# Reading a nanobody interface with a DUF503 protein

The target is a DUF503 domain-containing protein from Bacillota, possibly one domain of it: MKHRLGLLSLELHFPLAHSLKDKRAIVKSLIAKIRGRFNVSVAEVGHQEVWQRARIVIAVVSGNALEVEKTFAAITNFVESALAEGTILDATEELF

The starting binder is a nanobody (VHH): EVQLVESGGGLVQAGGSLRLSCVASGIGANTDNMAWYRQPPGNERDWVATITKYKINYADSVKGRFTVSRDNAKNTLYLQMNSLEPEDTATYYCWDIRKDIWGQGTLVTVSS

Backbone model:
């Protein structure tokens, strides 16, 4: 049997975060929304101590590489719509 | 190494306009993920605007008056400032967000 593990790495910027507490609340809410809408695993993995930056990684398993790509496109679009004044700086996909 | 150089600052009367430039130079220079910040005299730096490939965002205090643009062929970021007010007086900085590189700033003074 063949499986695909996909990783989507998103670099994020939050220009209106004025404390680490503000940034953590934004990231926690975003992660919860991703988990609620998509069957994926997601965690914050970078910039944990920076008020206006975060890196999150989203993982998906499927038997179909096209489904992985479609899911990551949908997540990327969802994240941009959810970020208000924030934005994605970079989106990188890996397929294993 | 990448360097950012702002220009176009100066003295302008209230209601006037000014266009700032930020040129990115050096190996690896680009304008992919850029922001404008400003530092009023005696105050902290404040966010003005962000431009990425996904969107352009503005602080509420400048929406409708300021416009960010870029010319990727020239590695140049622009800030068009219209309807300037005395509270817009500040040193304006461009920032490469991912590389964490700041320009030296260009002073804008708006007189009443």
């Amino acid at each position: 049997m063949k499986h695909r593990l996909g990783l989507l790495s998103l670099e994020l910027h939050f220009p209106l975060a004025h404390s680490l507490k503000d940034k953590r609340a934004i990231v926690k809410s975003l992660i919860a929304k991703i988990r609620g809408r998509f069957n994926v695993s997601v965690a914050e993995v970078g910039h944990q101590e920076v008020w206006q930056r975060a890196r999150i990684v989203i993982a998906v398993v499927s038997g179909n590489a096209l489904e992985v790509e479609k899911t990551f496109a949908a997540i990327t679009n969802f994240v941009e719509s959810a970020l208000a004044e924030g934005t994605i700086l970079d989106a990188t996909e890996e397929l294993f | 190494e990448v360097q950012l150089v702002e220009s176009g600052g100066g003295l302008v009367q209230a209601g006037g306009s000014l266009r700032l430039s930020c040129v990115a130079s050096g190996i690896g220079a680009n304008t992919d993920n850029m922001a404008w910040y400003r530092q009023p005299p005696g105050n902290e730096r404040d966010w003005v605007a962000t431009i990425t490939k996904y969107k352009i965002n503005y602080a509420d205090s400048v929406k409708g008056r300021f416009t960010v643009s870029r010319d990727n062929a020239k590695n140049t970021l622009y800030l068009q400032m219209n309807s300037l007010e005395p509270e817009d007086t500040a040193t304006y900085y461009c920032w490469d967000i991912r590389k964490d590189i700041w320009g030296q700033g260009t002073l804008v003074t708006v007189s009443s």

Residues are numbered sequentially along each chain, not by an antibody scheme. The target's site combines strand residues (Glu11, His13, Arg53 and Thr87 to Ala91), helix residues Thr76 and Glu80, and loops bearing Pro15, Leu16, Leu83, Glu85 and Gly86. The binder's CDR1 meets target Leu89, CDR2 spans Glu80 to Ile88, and CDR3 lies by His13, Arg53, Leu89 and Asp90.

All structures and outcomes here are computed rather than measured, with each effect judged by comparing predicted interfaces. Each trial alters the best design so far, called the parent. Substitutions always name binder residues.

## Asn57Met/Ile97Val/Arg98Leu

What happens with methionine in CDR2 and valine and leucine in CDR3? The design ranks better and becomes the parent.

Binder Met57 trades asparagine's hydrogen bonds to the target's Glu85 and Gly86 backbone for packing against Pro15, Gly86 and Thr87. Val97 keeps isoleucine's contacts. Leu98 gives up a salt bridge to target Asp90 but ends the like-charge encounter with Arg53, and rests on Glu11 and Leu89. Elsewhere, binder Tyr54 reaches target Thr76, while binder Tyr37 loses its bond to target Gln52. Better packing and less repulsion may both help, though neither is isolated.

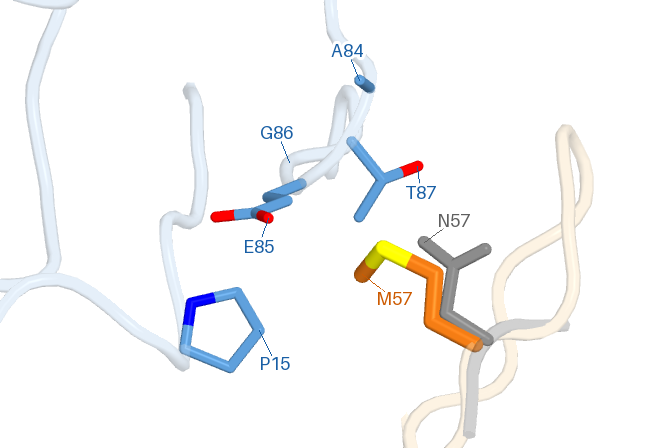
Asn57Met is shown by target Pro15 and Ala84 to Thr87, with the old side chain gray, the new one orange and target residues blue. Dashes in these pictures mark polar contacts in a single prediction; the text goes by what most predictions agree on, which may be fewer bonds.

## Lys53Arg/Val97Ile

Do two conservative substitutions matter? The ranking is essentially unchanged, so the parent stays.

Binder Lys53 has no steady contact, and arginine only grazes target Ala91. Ile97, like valine, packs against target His13 and Leu89 and makes a backbone hydrogen bond to the target's Arg53. Binder Tyr54 loses Thr76, but little else moves.

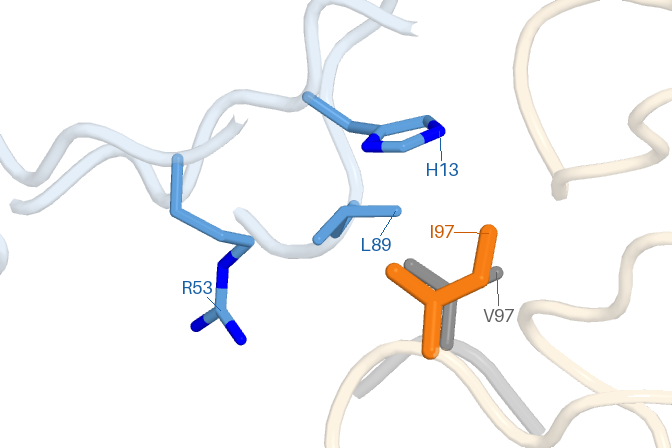
Val97Ile is shown with target His13, Arg53 and Leu89.

## Asn33Trp

How does a large aromatic fare in CDR1? The modelled interface deteriorates sharply, and the parent is kept.

Binder Asn33 both packs against target Leu89 and hydrogen-bonds to its backbone. Tryptophan retains only the packing, which suggests that bulk cannot replace a well-placed polar group beside this strand.

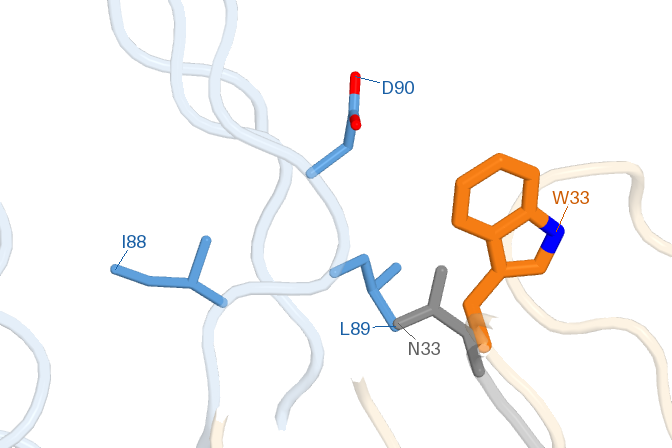
Asn33Trp is shown with target Ile88, Leu89 and Asp90.

## Thr52Pro/Tyr54Trp/Leu98Met

What about proline and tryptophan in CDR2, with methionine in CDR3? This variant ranks far worse and is dropped.

No reliable binding arrangement is predicted, so the new contacts are unknown. In the parent, binder Thr52 hydrogen-bonds to target Thr87, and Tyr54 lies against Thr76, Glu80 and Ile88. Proline lacks the hydroxyl and constrains the backbone, but any of the substitutions could be responsible.

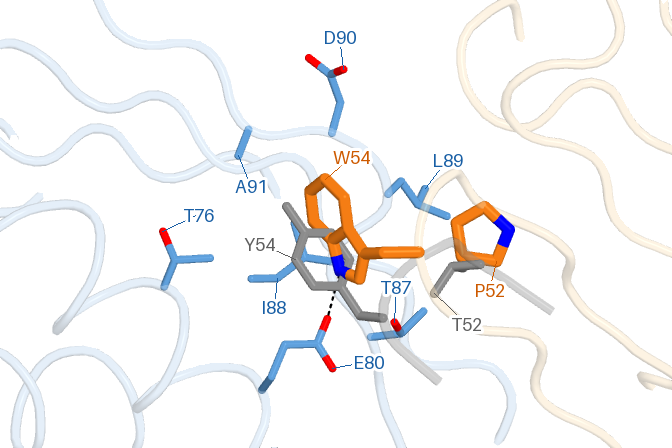
Tyr54Trp and Thr52Pro are shown with target Thr76, Glu80 and Thr87 to Ala91.

## Asn33Met/Thr52Tyr/Val97Trp

Can all three loops take larger side chains at once? The result ranks far below the parent, which stands.

The prediction settles on no dependable pose. The parent's Asn33, Thr52 and Val97 sit against target Thr87, Leu89 and His13, so enlarging them together may crowd the strands and disrupt their hydrogen bonds.

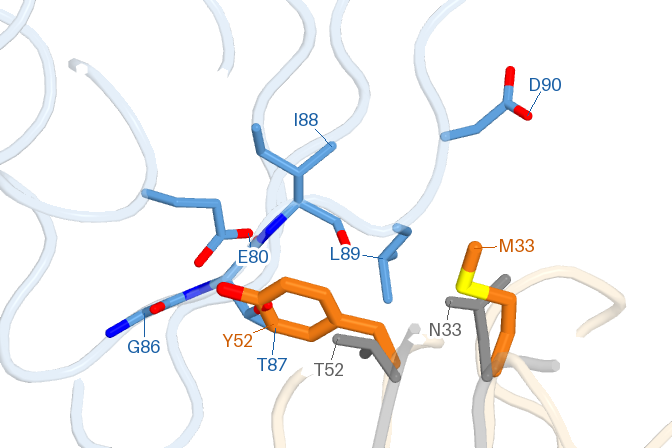
Thr52Tyr and Asn33Met, laid onto the parent's pose, are shown with target Glu80 and Gly86 to Asp90.

## Tyr54Phe/Lys55Asn/Leu98Met

What follows from removing a hydroxyl and a charge while swapping leucine for methionine? The modelled interface deteriorates greatly, and the substitutions are discarded.

Binder Lys55 forms a salt bridge with target Glu80 and hydrogen-bonds to the backbone of Glu80, Leu83 and Gly86. Asparagine bonds only to Thr87. Phe54 keeps Ile88 but leaves the helix, and binder Thr52 loses Thr87. Met98 preserves leucine's packing and adds a backbone bond to target Arg53, while binder Lys53 gains a salt bridge to Asp90. These gains apparently cannot offset the CDR2 losses.

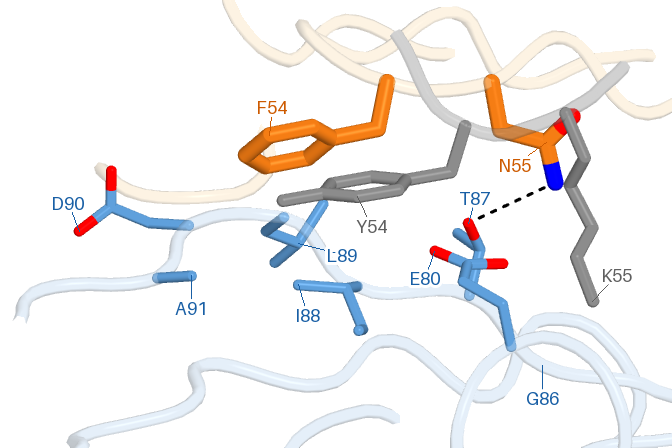
Tyr54Phe and Lys55Asn are shown with target Glu80 and Gly86 to Ala91.

## Asn33Ile/Met57Asn/Val97Ile

How does isoleucine at 33 do with the starting residues restored at 57 and 97? The design ranks far worse, leaving the parent in place.

There is no trustworthy pose to inspect. Binder Asn57 and Ile97 have both appeared in well-defined complexes, so suspicion falls on Ile33, whose side chain cannot hydrogen-bond to target Leu89. That remains an inference.

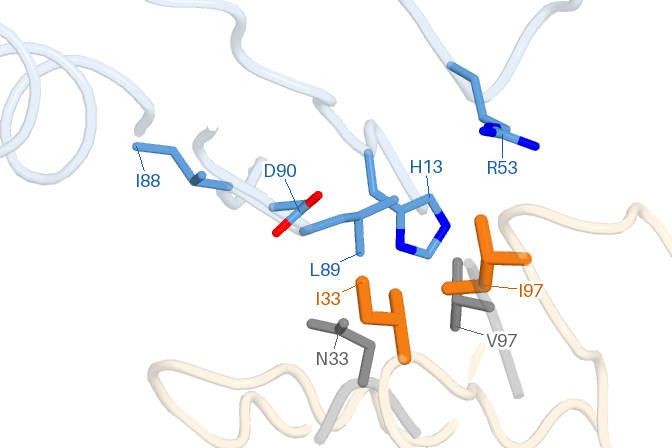
Val97Ile and Asn33Ile are shown with target His13, Arg53 and Ile88 to Asp90.

## Asn33Lys

Could lysine stand in for asparagine? It ranks far worse and is not retained.

This substitution alone leaves the binder's placement uncertain. Lysine can donate hydrogen bonds, but its long, charged side chain probably cannot reproduce asparagine's close fit to the target's Leu89 backbone.

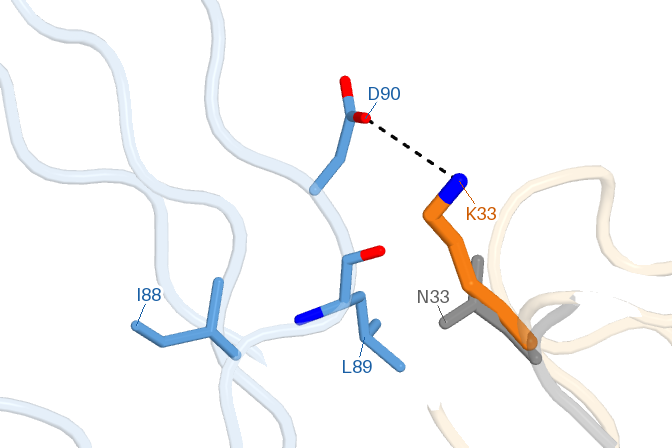
Asn33Lys is shown with target Ile88, Leu89 and Asp90.

## Lys55Ala

What does trimming this lysine to alanine do? The modelled interface deteriorates severely, so Lys55 stays.

No convincing pose emerges. Alanine can supply neither the salt bridge to target Glu80 nor the side-chain bonds to the backbone where helix turns into loop. Backbone carbonyls at a helix end suit a positive amine, and this isolated substitution points to binder Lys55 as an anchor.

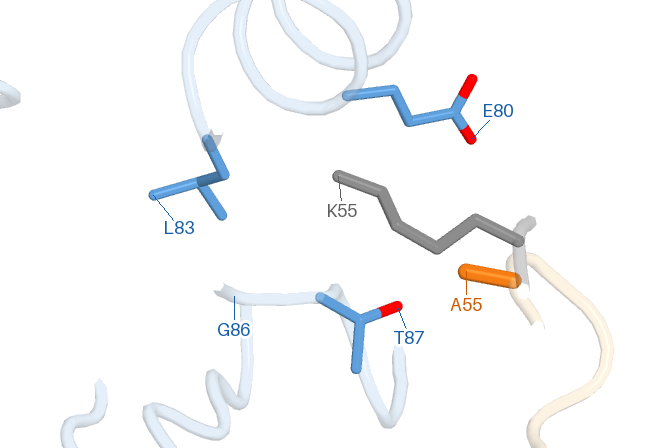
Lys55Ala is shown with target Glu80, Leu83, Gly86 and Thr87.

## Trp95Ser

What does shrinking this tryptophan to serine do? The variant ranks better and takes over as parent.

Binder Trp95 only brushes target His13, and serine makes no steady contact. The contacts do not explain the gain, although the large ring evidently is not needed.

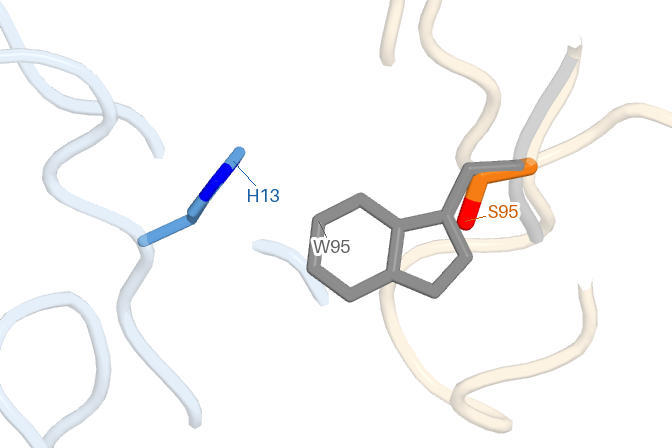
Trp95Ser is shown with target His13.

## Tyr54Asp/Val97Ala

Can aspartate and alanine serve at these positions? Together they rank far worse, and neither is kept.

Binder Asp54 loses tyrosine's packing on target Thr76 and Ile88 and scarcely reaches Glu80, whose charge it shares. Ala97 loses His13 and the backbone bond to target Arg53, making only faint contact with Arg53 and Leu89. Both side chains seem too short to fill their places.

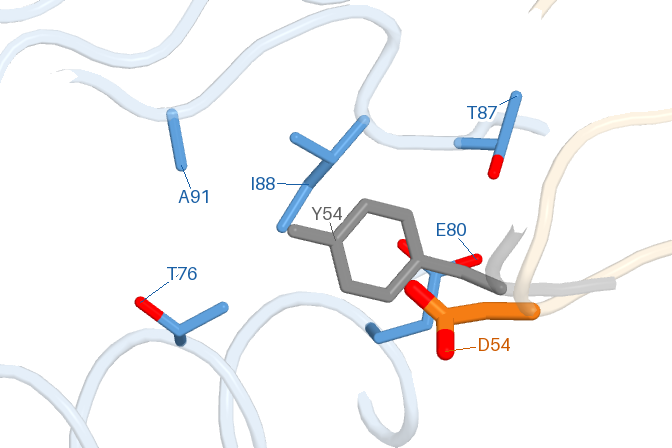
Tyr54Asp is shown with target Thr76, Glu80, Thr87, Ile88 and Ala91.

## Thr50Ile/Tyr54Thr/Leu98Phe

What if 54 shrinks while 50 and 98 grow? The modelled interface deteriorates, and the parent remains.

Binder Ile50 packs against target His13, which threonine hardly reaches, and Phe98 extends leucine's contacts to Asp90. Thr54 hydrogen-bonds to target Glu80 but gives up Thr76 and Ile88. That lost coverage may outweigh the additions.

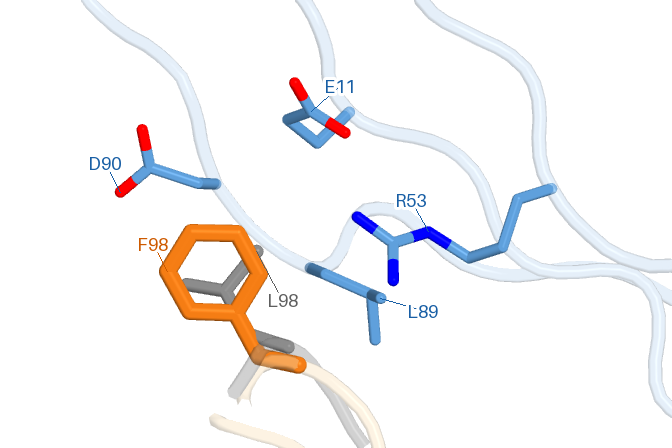
Leu98Phe is shown with target Glu11, Arg53, Leu89 and Asp90.

## Asn33Thr/Tyr54Leu/Met57Leu

How do threonine and a pair of leucines compare with the parent? They rank far worse and are set aside.

Binder Thr33 touches target Leu89 but, despite its hydroxyl, misses the backbone bond. Leu54 reaches only Glu80. Leu57 keeps Gly86 and Thr87 while losing methionine's contacts with Pro15 and Glu85. Binder Thr52 also loses its bond to target Thr87, so no single cause stands out.

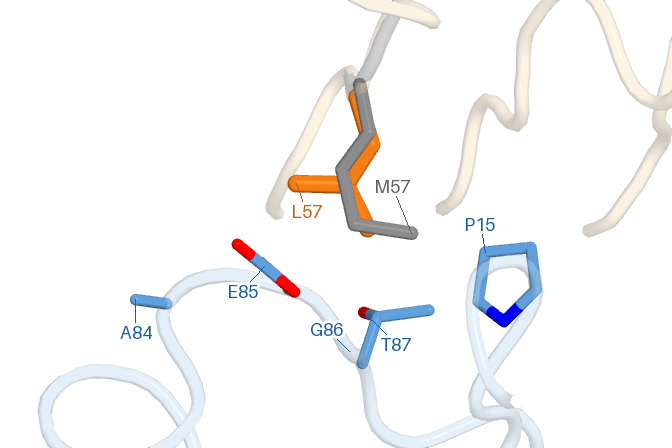
Met57Leu is shown with target Pro15 and Ala84 to Thr87.

## Asn33Ser/Thr50Glu

How do serine in CDR1 and glutamate in CDR2 fare? The modelled interface improves, making this the new parent.

Binder Ser33 preserves both the packing on target Leu89 and the bond to its backbone. Glu50 replaces threonine's glancing contacts with packing and a hydrogen bond to target His13, whose ring can donate to a carboxylate. That bond is a plausible source of the gain, but the substitutions are not tested separately.

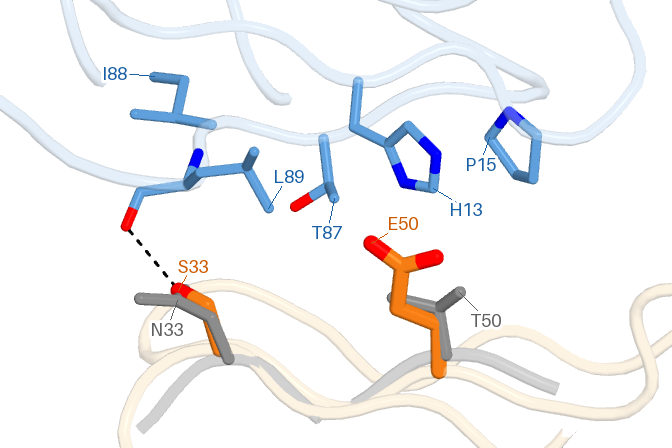
Thr50Glu and Asn33Ser are shown with target His13, Pro15 and Thr87 to Leu89.

## Glu50Leu/Lys55Ser/Val97Leu

What comes of neutralizing both charges and lengthening valine to leucine? The design ranks far worse, so the parent carries on.

Binder Leu50 leaves target His13 for Pro15 and Thr87. Ser55 bonds to Thr87 but forfeits lysine's network around Glu80. Leu97 matches valine's contacts, and binder Thr52 gains a bond to the target's Ile88 backbone. The lost polar contacts at 50 and 55 are the likely cost.

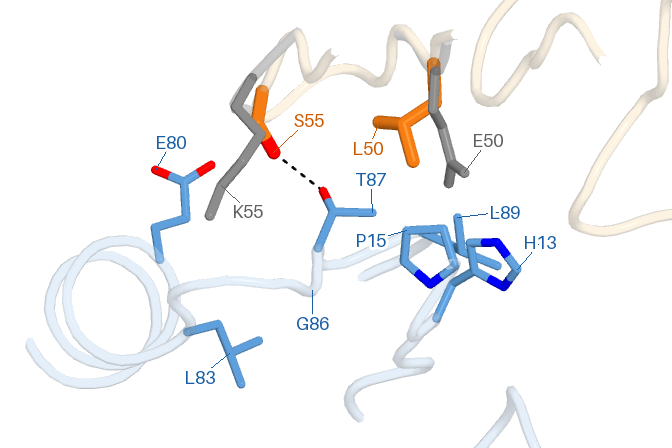
Lys55Ser and Glu50Leu are shown with target His13, Pro15, Glu80, Leu83, Gly86, Thr87 and Leu89.

## Tyr54Ala/Val97Ile/Leu98Phe

What if CDR2 loses a ring while CDR3 gains bulk? The modelled interface deteriorates heavily, and the variant is dropped.

Binder Ala54 touches only target Glu80, and Lys55 slips off Thr87. Ile97 and Phe98 keep their packing, but both positions lose the backbone bonds they make to target Arg53 in this parent. Either region could account for the decline.

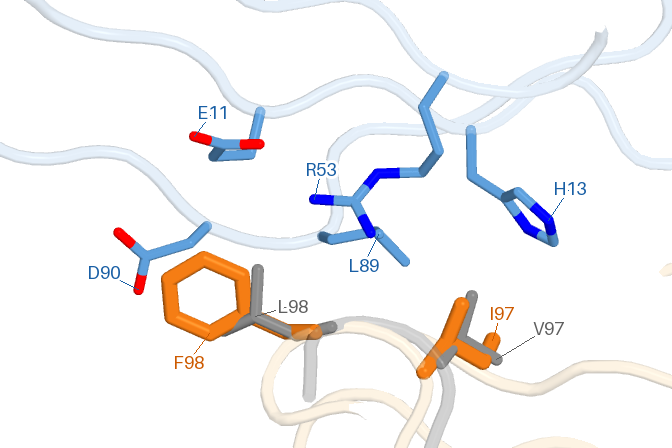
Leu98Phe and Val97Ile are shown with target Glu11, His13, Arg53, Leu89 and Asp90.

## Tyr54Trp/Lys55Glu/Leu98Gln

How does a charge reversal fare alongside tryptophan and glutamine? The combination ranks far worse, and the parent holds.

The predicted pose is too uncertain to read. Binder Glu55 would face target Glu80 and backbone carbonyls with an unsuitable negative charge, though Trp54 and Gln98 may also contribute.

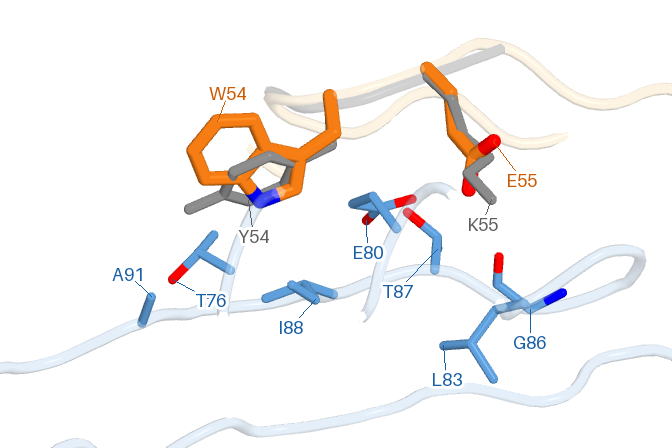
Lys55Glu and Tyr54Trp, laid onto the parent's pose, are shown with target Thr76, Glu80, Leu83, Gly86 to Ile88 and Ala91.

## Glu50Ser/Thr52Met

What do serine at 50 and methionine at 52 bring? They rank far worse and are not adopted.

Binder Ser50 barely reaches target His13. Met52 spreads across His13, Thr87 and Leu89 but lacks threonine's hydrogen bond to Thr87, and binder Met57 loses Glu85. Broader packing does not appear to compensate for the missing bonds.

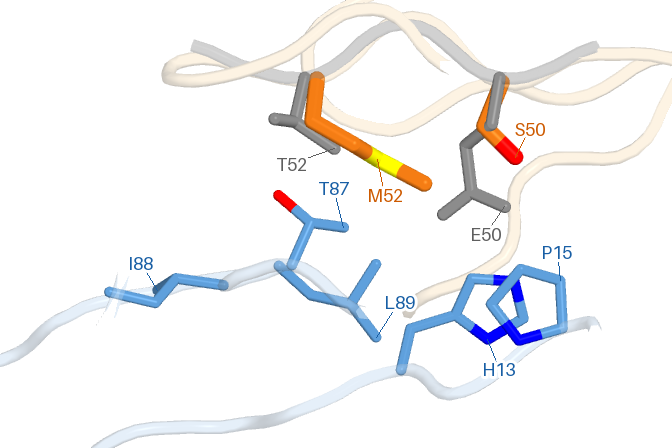
Thr52Met and Glu50Ser are shown with target His13, Pro15 and Thr87 to Leu89.

## The resulting design and what the target favors

The best design carries Asn33Ser/Thr50Glu/Asn57Met/Trp95Ser/Ile97Val/Arg98Leu. It ranks far better than the start and has a confidently predicted interface: EVQLVESGGGLVQAGGSLRLSCVASGIGANTDSMAWYRQPPGNERDWVAEITKYKIMYADSVKGRFTVSRDNAKNTLYLQMNSLEPEDTATYYCSDVLKDIWGQGTLVTVSS

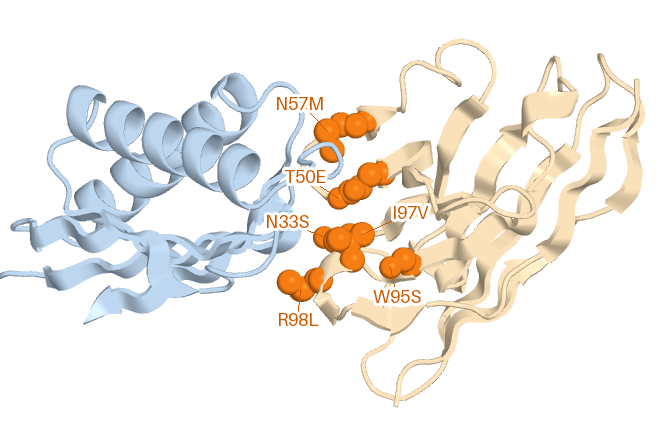
The final complex shows the target in pale blue and the binder in pale orange, with side chains that differ from the start as orange spheres.

The predictions favor precisely placed polar groups. The clearest cases are binder Lys55, facing target Glu80 and the neighboring backbone, and serine or asparagine at 33, bonding to the Leu89 backbone. Binder Thr52 against target Thr87 and Glu50 against His13 are also favored, though that evidence comes from combined substitutions.

With the same caveat, the preferred packing uses binder Tyr54 across target Thr76, Glu80 and Ile88, Met57 against the Pro15 and Glu85 loops, valine or isoleucine at 97, and Leu98 over Leu89. Framework Trp47 rests on target Pro15 and Leu16 but is never varied. At binder position 95, serine is favored over tryptophan.

The predictions argue against long or bulky residues at 33, losing the lysine at 55, shrinking 54, and trading the hydrogen bonds at 50 and 52 for hydrophobic contact.